The target is a HEAT repeat protein from Catenibacillus scindens.

Target sequence: MSKLDKVQKVVHKGKVHELVKLTQDKEEEIRMAAVSGLGEVGGDDGFNALIALLESEDEEIKIAAVKALAIVNNDHAETHLRYLMEHDSNPKIQEAIRKSLSILSKSSH

Starting nanobody, numbered sequentially along the chain: QVQLQESGGGLVQAGGSLRLSCAASGNVSIIFSMGWYRQAPGKEREFVAGIVGRRTEYADSVKGRFTISRDNAKNTVYLQMNSLKPEDTAVYYCAAEVFPSVGLYWGQGTQVTVSS

Backbone model:
């Protein structure tokens, strides 16, 4: 059983704490699958974990968290993304935020 | 690495219907979004429909006629195309965006031809 298969099982079971640990895995592919998984699991715990990842110094983790917030079902995602857009000058982060905000506004509900 | 395999294109008369399929394989756990684009001869590739999470989006020219849907168990996205018009004639491309990249993975395309 691959490590990616193990991540998928953790997502299926909704184990947010295990996913948070996996966001620090040495392998990029595992880190990305873990952040995607936090968005899929969602709930207050998944949302709060993604919000914490917006403070990451790892650019790829931050971009992934920004994207996952576009698919998590939480009314406060837009507010946090707008705050980050005003306080992070990195062009890649700015572009990721604009795409996620566009997705959130089109769905309105 | 993600691979996209399209099917379902063909020739149909105006007013007819077709259903396109796009099966994703490889590391599907990092797919952020999937969707369809099309390119008519002499024109630029344009967005048709997409799924991000539980949200769907459509180009204005296809709203009410096309429906995008997803089967997560099969990692497959469908485009149901109804009330087809000659203007819908194009090569239809499946596309996927993955984490963390903002670029797209593309399928090889499938031809849809709508005759008068």

Every structure and binding effect described here is predicted by computation, not measured.

## Mutant 1

The binder's E97, in CDR3, forms salt bridges with the target's K67 and K99. What does E to D at position 97 do?

Prediction: The modelled interaction gets weaker, with no reliable pose. The shorter acid may struggle to reach both lysines. The starting design remains the current lead.

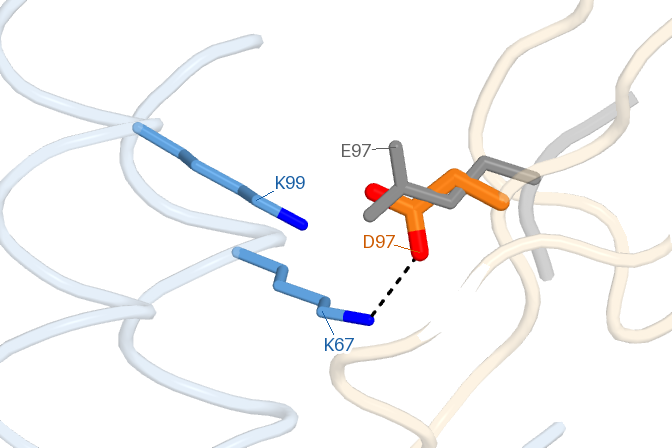
E to D at position 97 near K67 and K99, with the old side chain gray, the new one orange and target residues blue. Only one of the repeated predictions is pictured each time, with dashes for its possible hydrogen bonds; the text counts only contacts that most of the models share.

## Mutant 2

The binder's V98 backbone hydrogen-bonds to target K67, P100 rests against M32, E60 and I63, and V102 grazes K67 and K99. What follows from V to I at position 98, P to I at 100 and V to Y at 102?

Prediction: The mutant comes out behind, and its placement is uncertain. Added bulk may crowd CDR3.

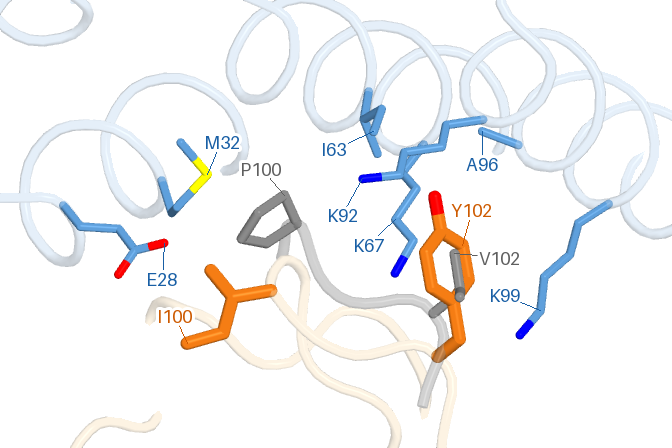
Changes at 100 (P to I) and 102 (V to Y), near target M32, I63 and K99.

## Mutant 3

Binder F32, in CDR1, contacts target K67, A70, I71 and I103. V98 bonds to K67, and F99 lies against M32, S36, A64, K67 and A68. How do F to Y at position 32, V to I at 98 and F to V at 99 fare?

Prediction: A large predicted loss, without a dependable pose. Shrinking F99 could leave its patch unfilled, though no change is isolated.

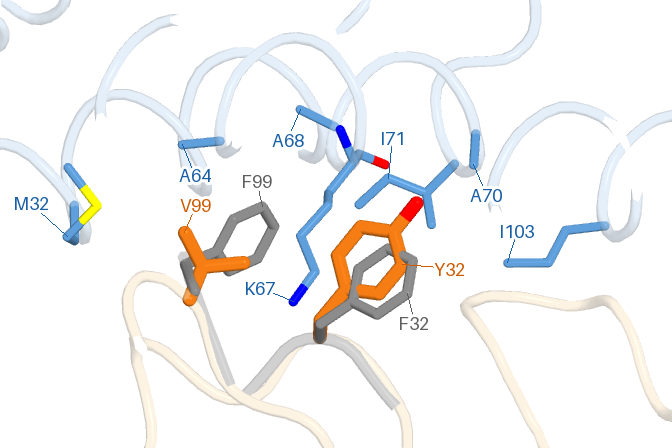
Changes at 32 (F to Y) and 99 (F to V), overlaid on the earlier pose near target M32, K67 and I71.

## Mutant 4

Binder N27 touches target L4 and hydrogen-bonds to E29, while P100 meets M32, E60 and I63. What about N to K at position 27 with P to G at 100?

Prediction: The modelled interaction gets much stronger, making this the current lead. K27 forms a salt bridge with target E28, and G100 makes only glancing contact. Binder S29 switches its hydrogen bond from S36 to E29, and F99 gains a backbone bond with A64. Charge pairing and a more flexible loop could both contribute.

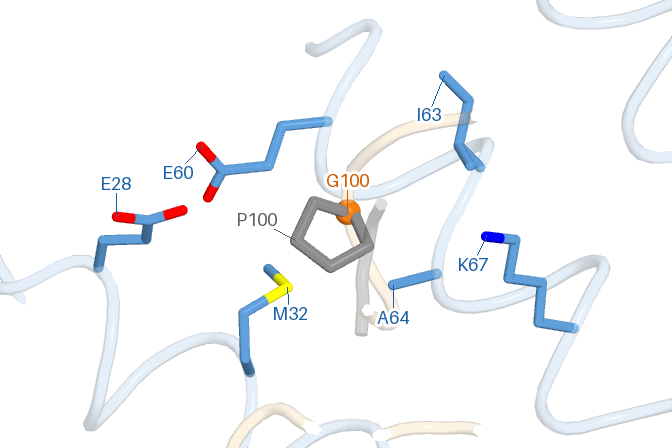
P to G at position 100, near target M32, E60, I63 and A64.

## Mutant 5

Binder G100 skims target M32, E60, I63 and A64, and the S101 backbone bonds to K67. What happens with G to R at position 100 and S to G at 101?

Prediction: The pair is predicted to destabilize the complex greatly. R100 gains a salt bridge with target E28 and G101 keeps the K67 bond, but F99 loses its backbone bond with A64. A distorted loop may cost more than the bridge repays.

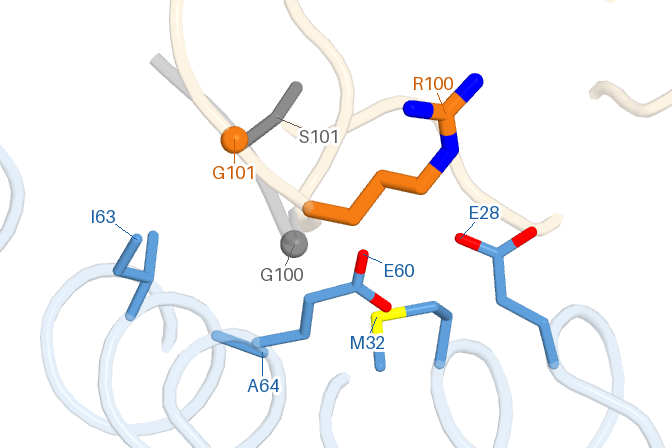
Changes at 100 (G to R) and 101 (S to G), near target E28, M32 and A64.

## Mutant 6

In the current lead, binder E97 packs against target K67 and forms a salt bridge with it. What does E to D at position 97 do here?

Prediction: A predicted gain, and the change is carried forward. D97 keeps the K67 bridge. Unlike in mutant 1, there is no K99 bridge to lose, which may explain the reversal.

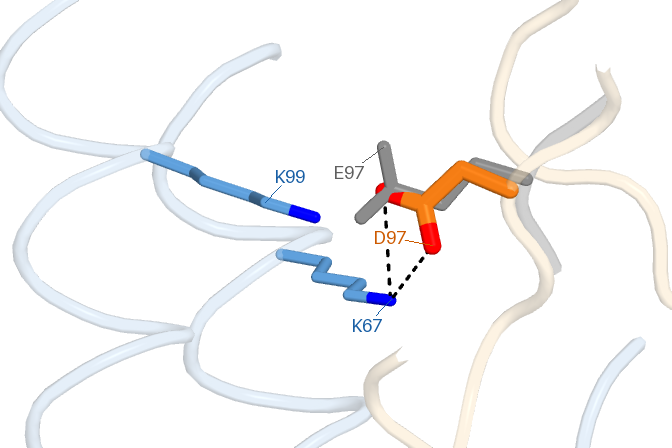
E to D at position 97, near target K67 and K99.

## Mutant 7

Binder K27 pairs with target E28, F32 touches K67, I71 and I103, and F99 covers the patch around A64. How do K to R at position 27, F to Y at 32 and F to H at 99 fare?

Prediction: This mutant falls far behind, with no trustworthy pose. More polar rings may suit these largely nonpolar patches poorly.

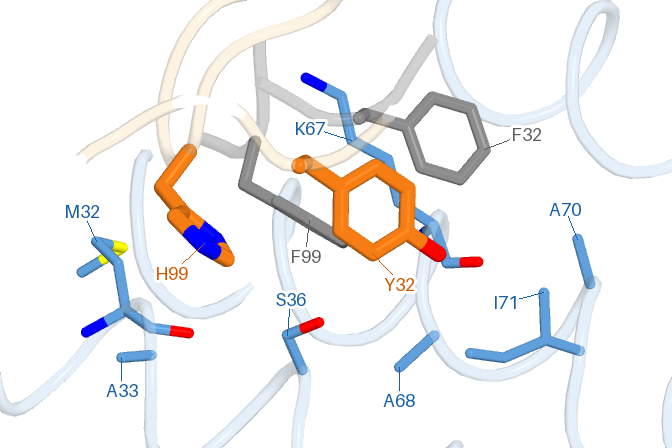
Changes at 99 (F to H) and 32 (F to Y), near target M32, K67 and I71.

## Mutant 8

Binder F32 sits against target K67, I71 and I103. What is the effect of F to L at position 32 alone?

Prediction: The change is predicted to be very harmful. L32 keeps K67 and I71 but misses I103, and CDR2 loses packing against I103, K106 and S107. The ring seems to help seat the neighboring loop too.

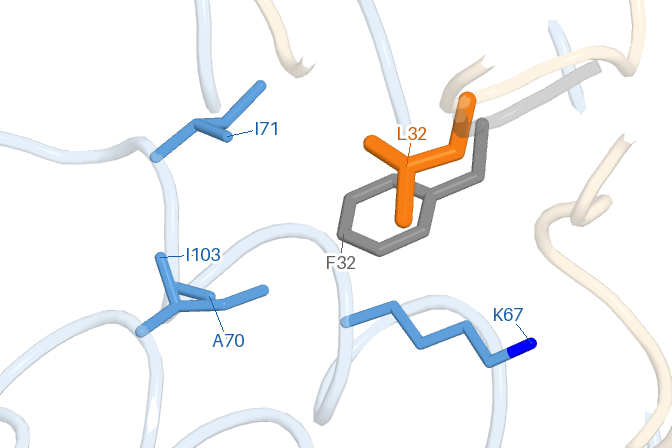
F to L at position 32, near target K67, I71 and I103.

## Mutant 9

Binder D97, V98 and F99 all engage target K67, by salt bridge, backbone bond and packing respectively. What comes of D to L at position 97, V to L at 98 and F to N at 99?

Prediction: The modelled interaction gets much weaker, and the pose is unresolved. Losing both the acid and the ring probably undermines the hold on K67.

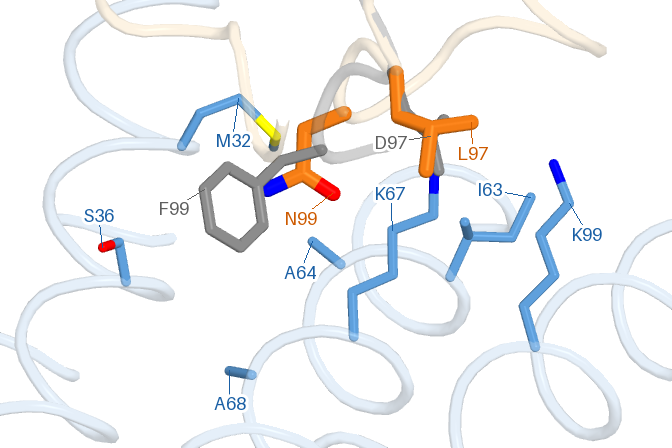
Changes at 99 (F to N) and 97 (D to L), overlaid on the earlier pose near target A64, K67 and K99.

## Mutant 10

Binder F32 still contacts target K67, I71 and I103. What does F to E at position 32 do?

Prediction: A predicted loss, milder than with leucine. E32 touches K67 and forms a salt bridge with target K99, but leaves both isoleucines. The bridge may partly offset the lost hydrophobic contact.

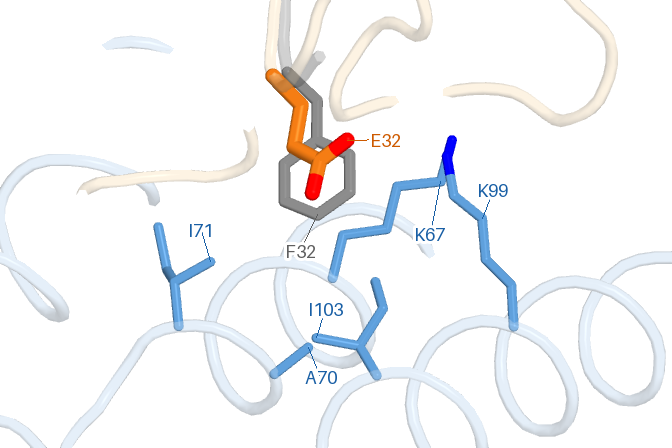
F to E at position 32, near target K67, I71, K99 and I103.

## Mutant 11

Binder G100 lies lightly against target M32, E60, I63 and A64, and S101 bonds to K67. What about G to L at position 100 with S to F at 101?

Prediction: The complex is predicted to be strongly destabilized, with no clear pose. This turn may lack room for large side chains.

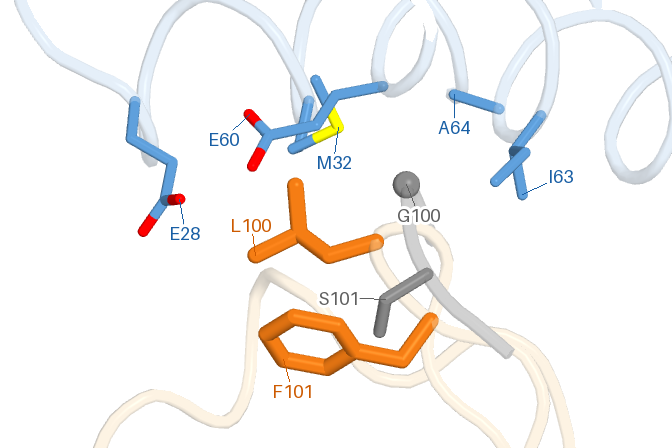
Changes at 100 (G to L) and 101 (S to F), near target M32, E60 and I63.

## Mutant 12

Binder I30 contacts target E29 and M32, V102 meets I63, K92 and E95, and L104 brushes K99. How do I to V at position 30, V to P at 102 and L to F at 104 fare?

Prediction: They come out far behind in the prediction. V30 and F104 keep the old contacts, while P102 gives up I63 and E95 and gains a backbone bond to K99. Proline may constrain the loop, but the contacts hardly explain so large a loss.

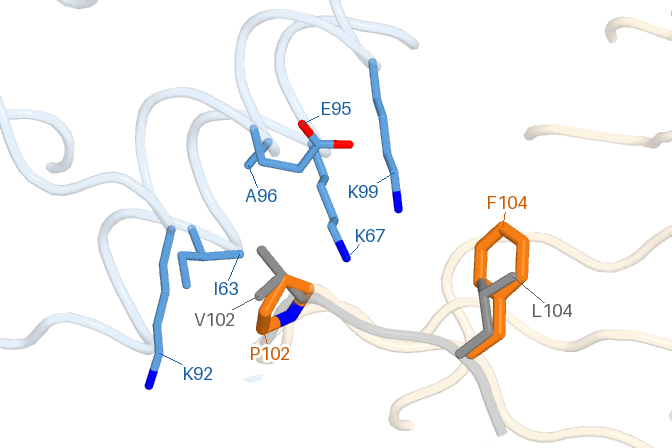
Changes at 102 (V to P) and 104 (L to F), near target I63, K92, E95 and K99.

## Mutant 13

Binder K27 and D97 form salt bridges with target E28 and K67 respectively, and G100 skims the surface near I63. What follows from K to Y at position 27, D to T at 97 and G to T at 100?

Prediction: A large predicted loss, with the placement in doubt. Removing both charge pairs is a plausible cause.

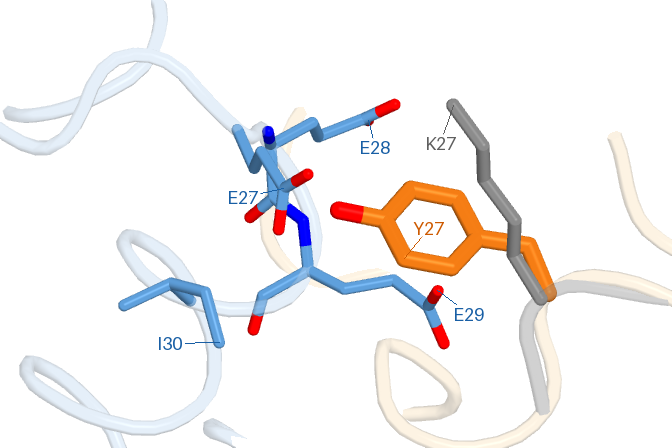
K to Y at position 27, overlaid on the earlier pose near target E27, E28 and E29.

## Mutant 14

Binder R55, in CDR2, rests on target S107. What does R to Q at position 55 do?

Prediction: The change is predicted to be harmless but no help, so R55 stays. Q55 keeps the S107 contact, suggesting that the charge matters little here.

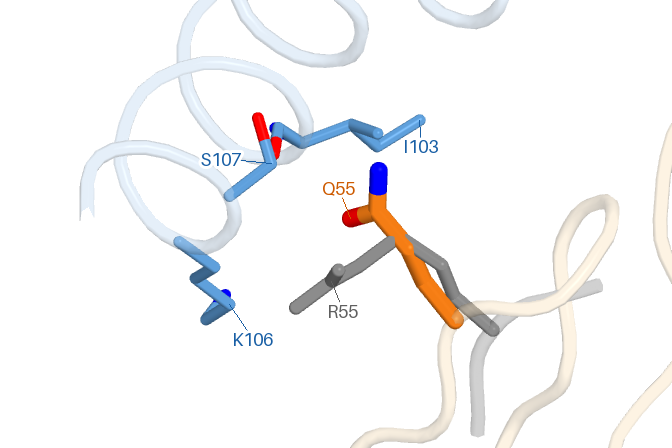
R to Q at position 55, near target I103, K106 and S107.

## Mutant 15

Binder S29 touches target L4 and hydrogen-bonds to E29, I30 contacts E29 and M32, and E57 pairs with K106. What happens with S to R at position 29, I to K at 30 and E to D at 57?

Prediction: The modelled interaction gets stronger, and this becomes the current lead. R29 spreads across target L4, E29 and A33, and the backbones of R29 and V28 bond to E29. K30 forms a salt bridge with E28, while D57 keeps the one with K106. Positive charge probably suits this acidic patch, though the three changes share the credit.

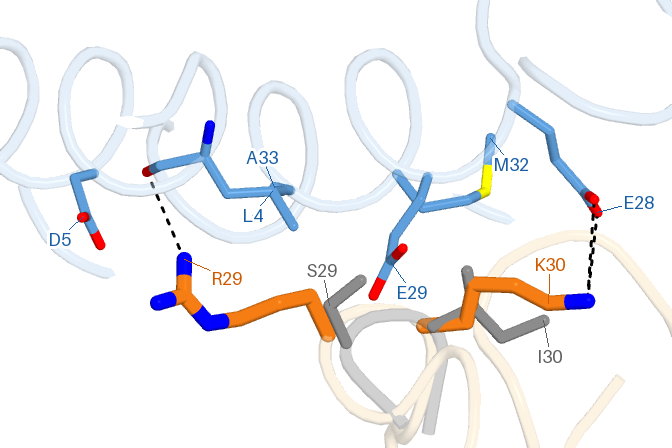
Changes at 29 (S to R) and 30 (I to K), near target L4, E28, E29 and M32.

## Mutant 16

Binder R29 lies along target L4, E29 and A33, with a backbone bond to E29. What does R to L at position 29 do?

Prediction: The change is predicted to be harmful. L29 only grazes target E28, and binder K27 and V28 lose their contacts with E29, despite some new packing elsewhere. Arginine appears to hold CDR1 against the acidic patch.

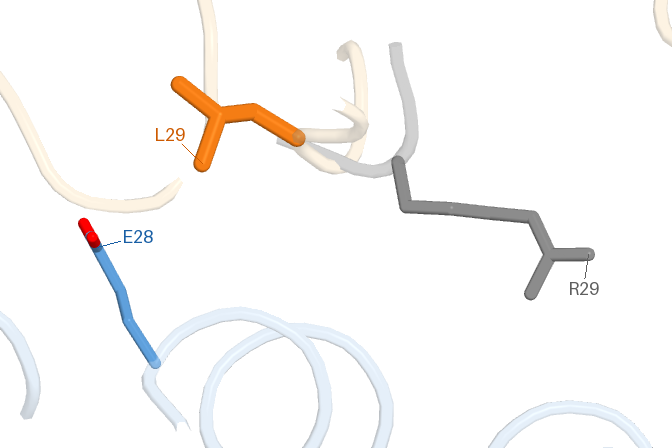
R to L at position 29 near target E28, with the old binder overlaid on the new pose.

## Mutant 17

Binder F32 contacts target K67 and I103, F99 covers M32, S36, A64, K67 and A68, and S101 bonds to K67. How do F to W at position 32, F to L at 99 and S to N at 101 fare?

Prediction: The modelled interaction gets much weaker. W32 and N101 keep the old contacts, but L99 loses A68 and the backbone bond with A64, and CDR1 loosens from target E29. Leucine may underfill the site, though it is not tested alone.

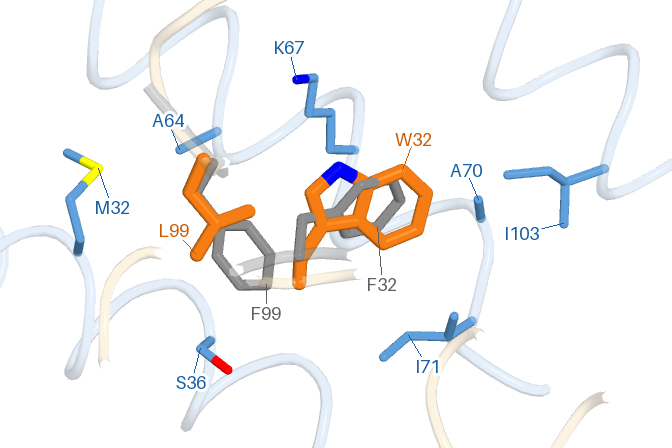
Changes at 99 (F to L) and 32 (F to W), near target M32, A64, K67 and I103.

## What the predictions favor

Mutant 15 is the best design overall, far ahead of the start in the prediction and with a confidently modelled interface. It carries K27, R29, K30, D57, D97 and G100.

Its sequence: QVQLQESGGGLVQAGGSLRLSCAASGKVRKIFSMGWYRQAPGKEREFVAGIVGRRTDYADSVKGRFTISRDNAKNTVYLQMNSLKPEDTAVYYCAADVFGSVGLYWGQGTQVTVSS

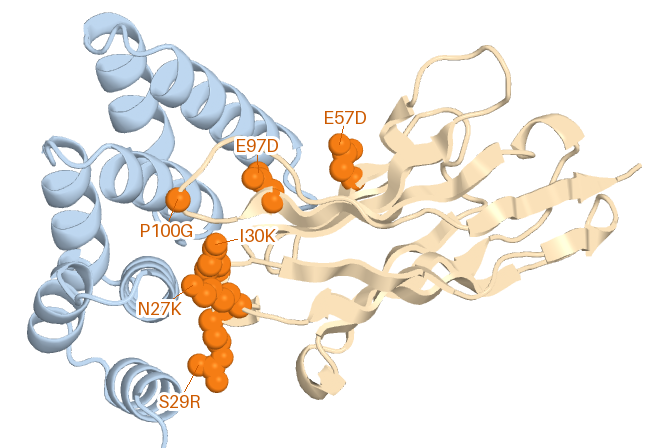
The whole final complex, with the target pale blue, the binder pale orange and side chains that differ from the start as orange spheres.

The predictions favor basic side chains at binder positions 27, 29 and 30, facing target E28 and E29, with the most direct evidence for R29. They favor acids at 57 and 97, paired with target K106 and K67. The best length at 97 depends on the surrounding design.

Target K67 is the hub, also bonded by the backbones of binder residues 98 and 101 and flanked by F32 and F99. Phenylalanine is preferred at both positions, although 99 is only ever changed alongside others. A small turn at G100 and S101 is favored, while position 55 tolerates glutamine.

The predictions argue against replacing either ring, crowding the CDR3 turn, or accepting a new salt bridge at the expense of existing packing and backbone bonds.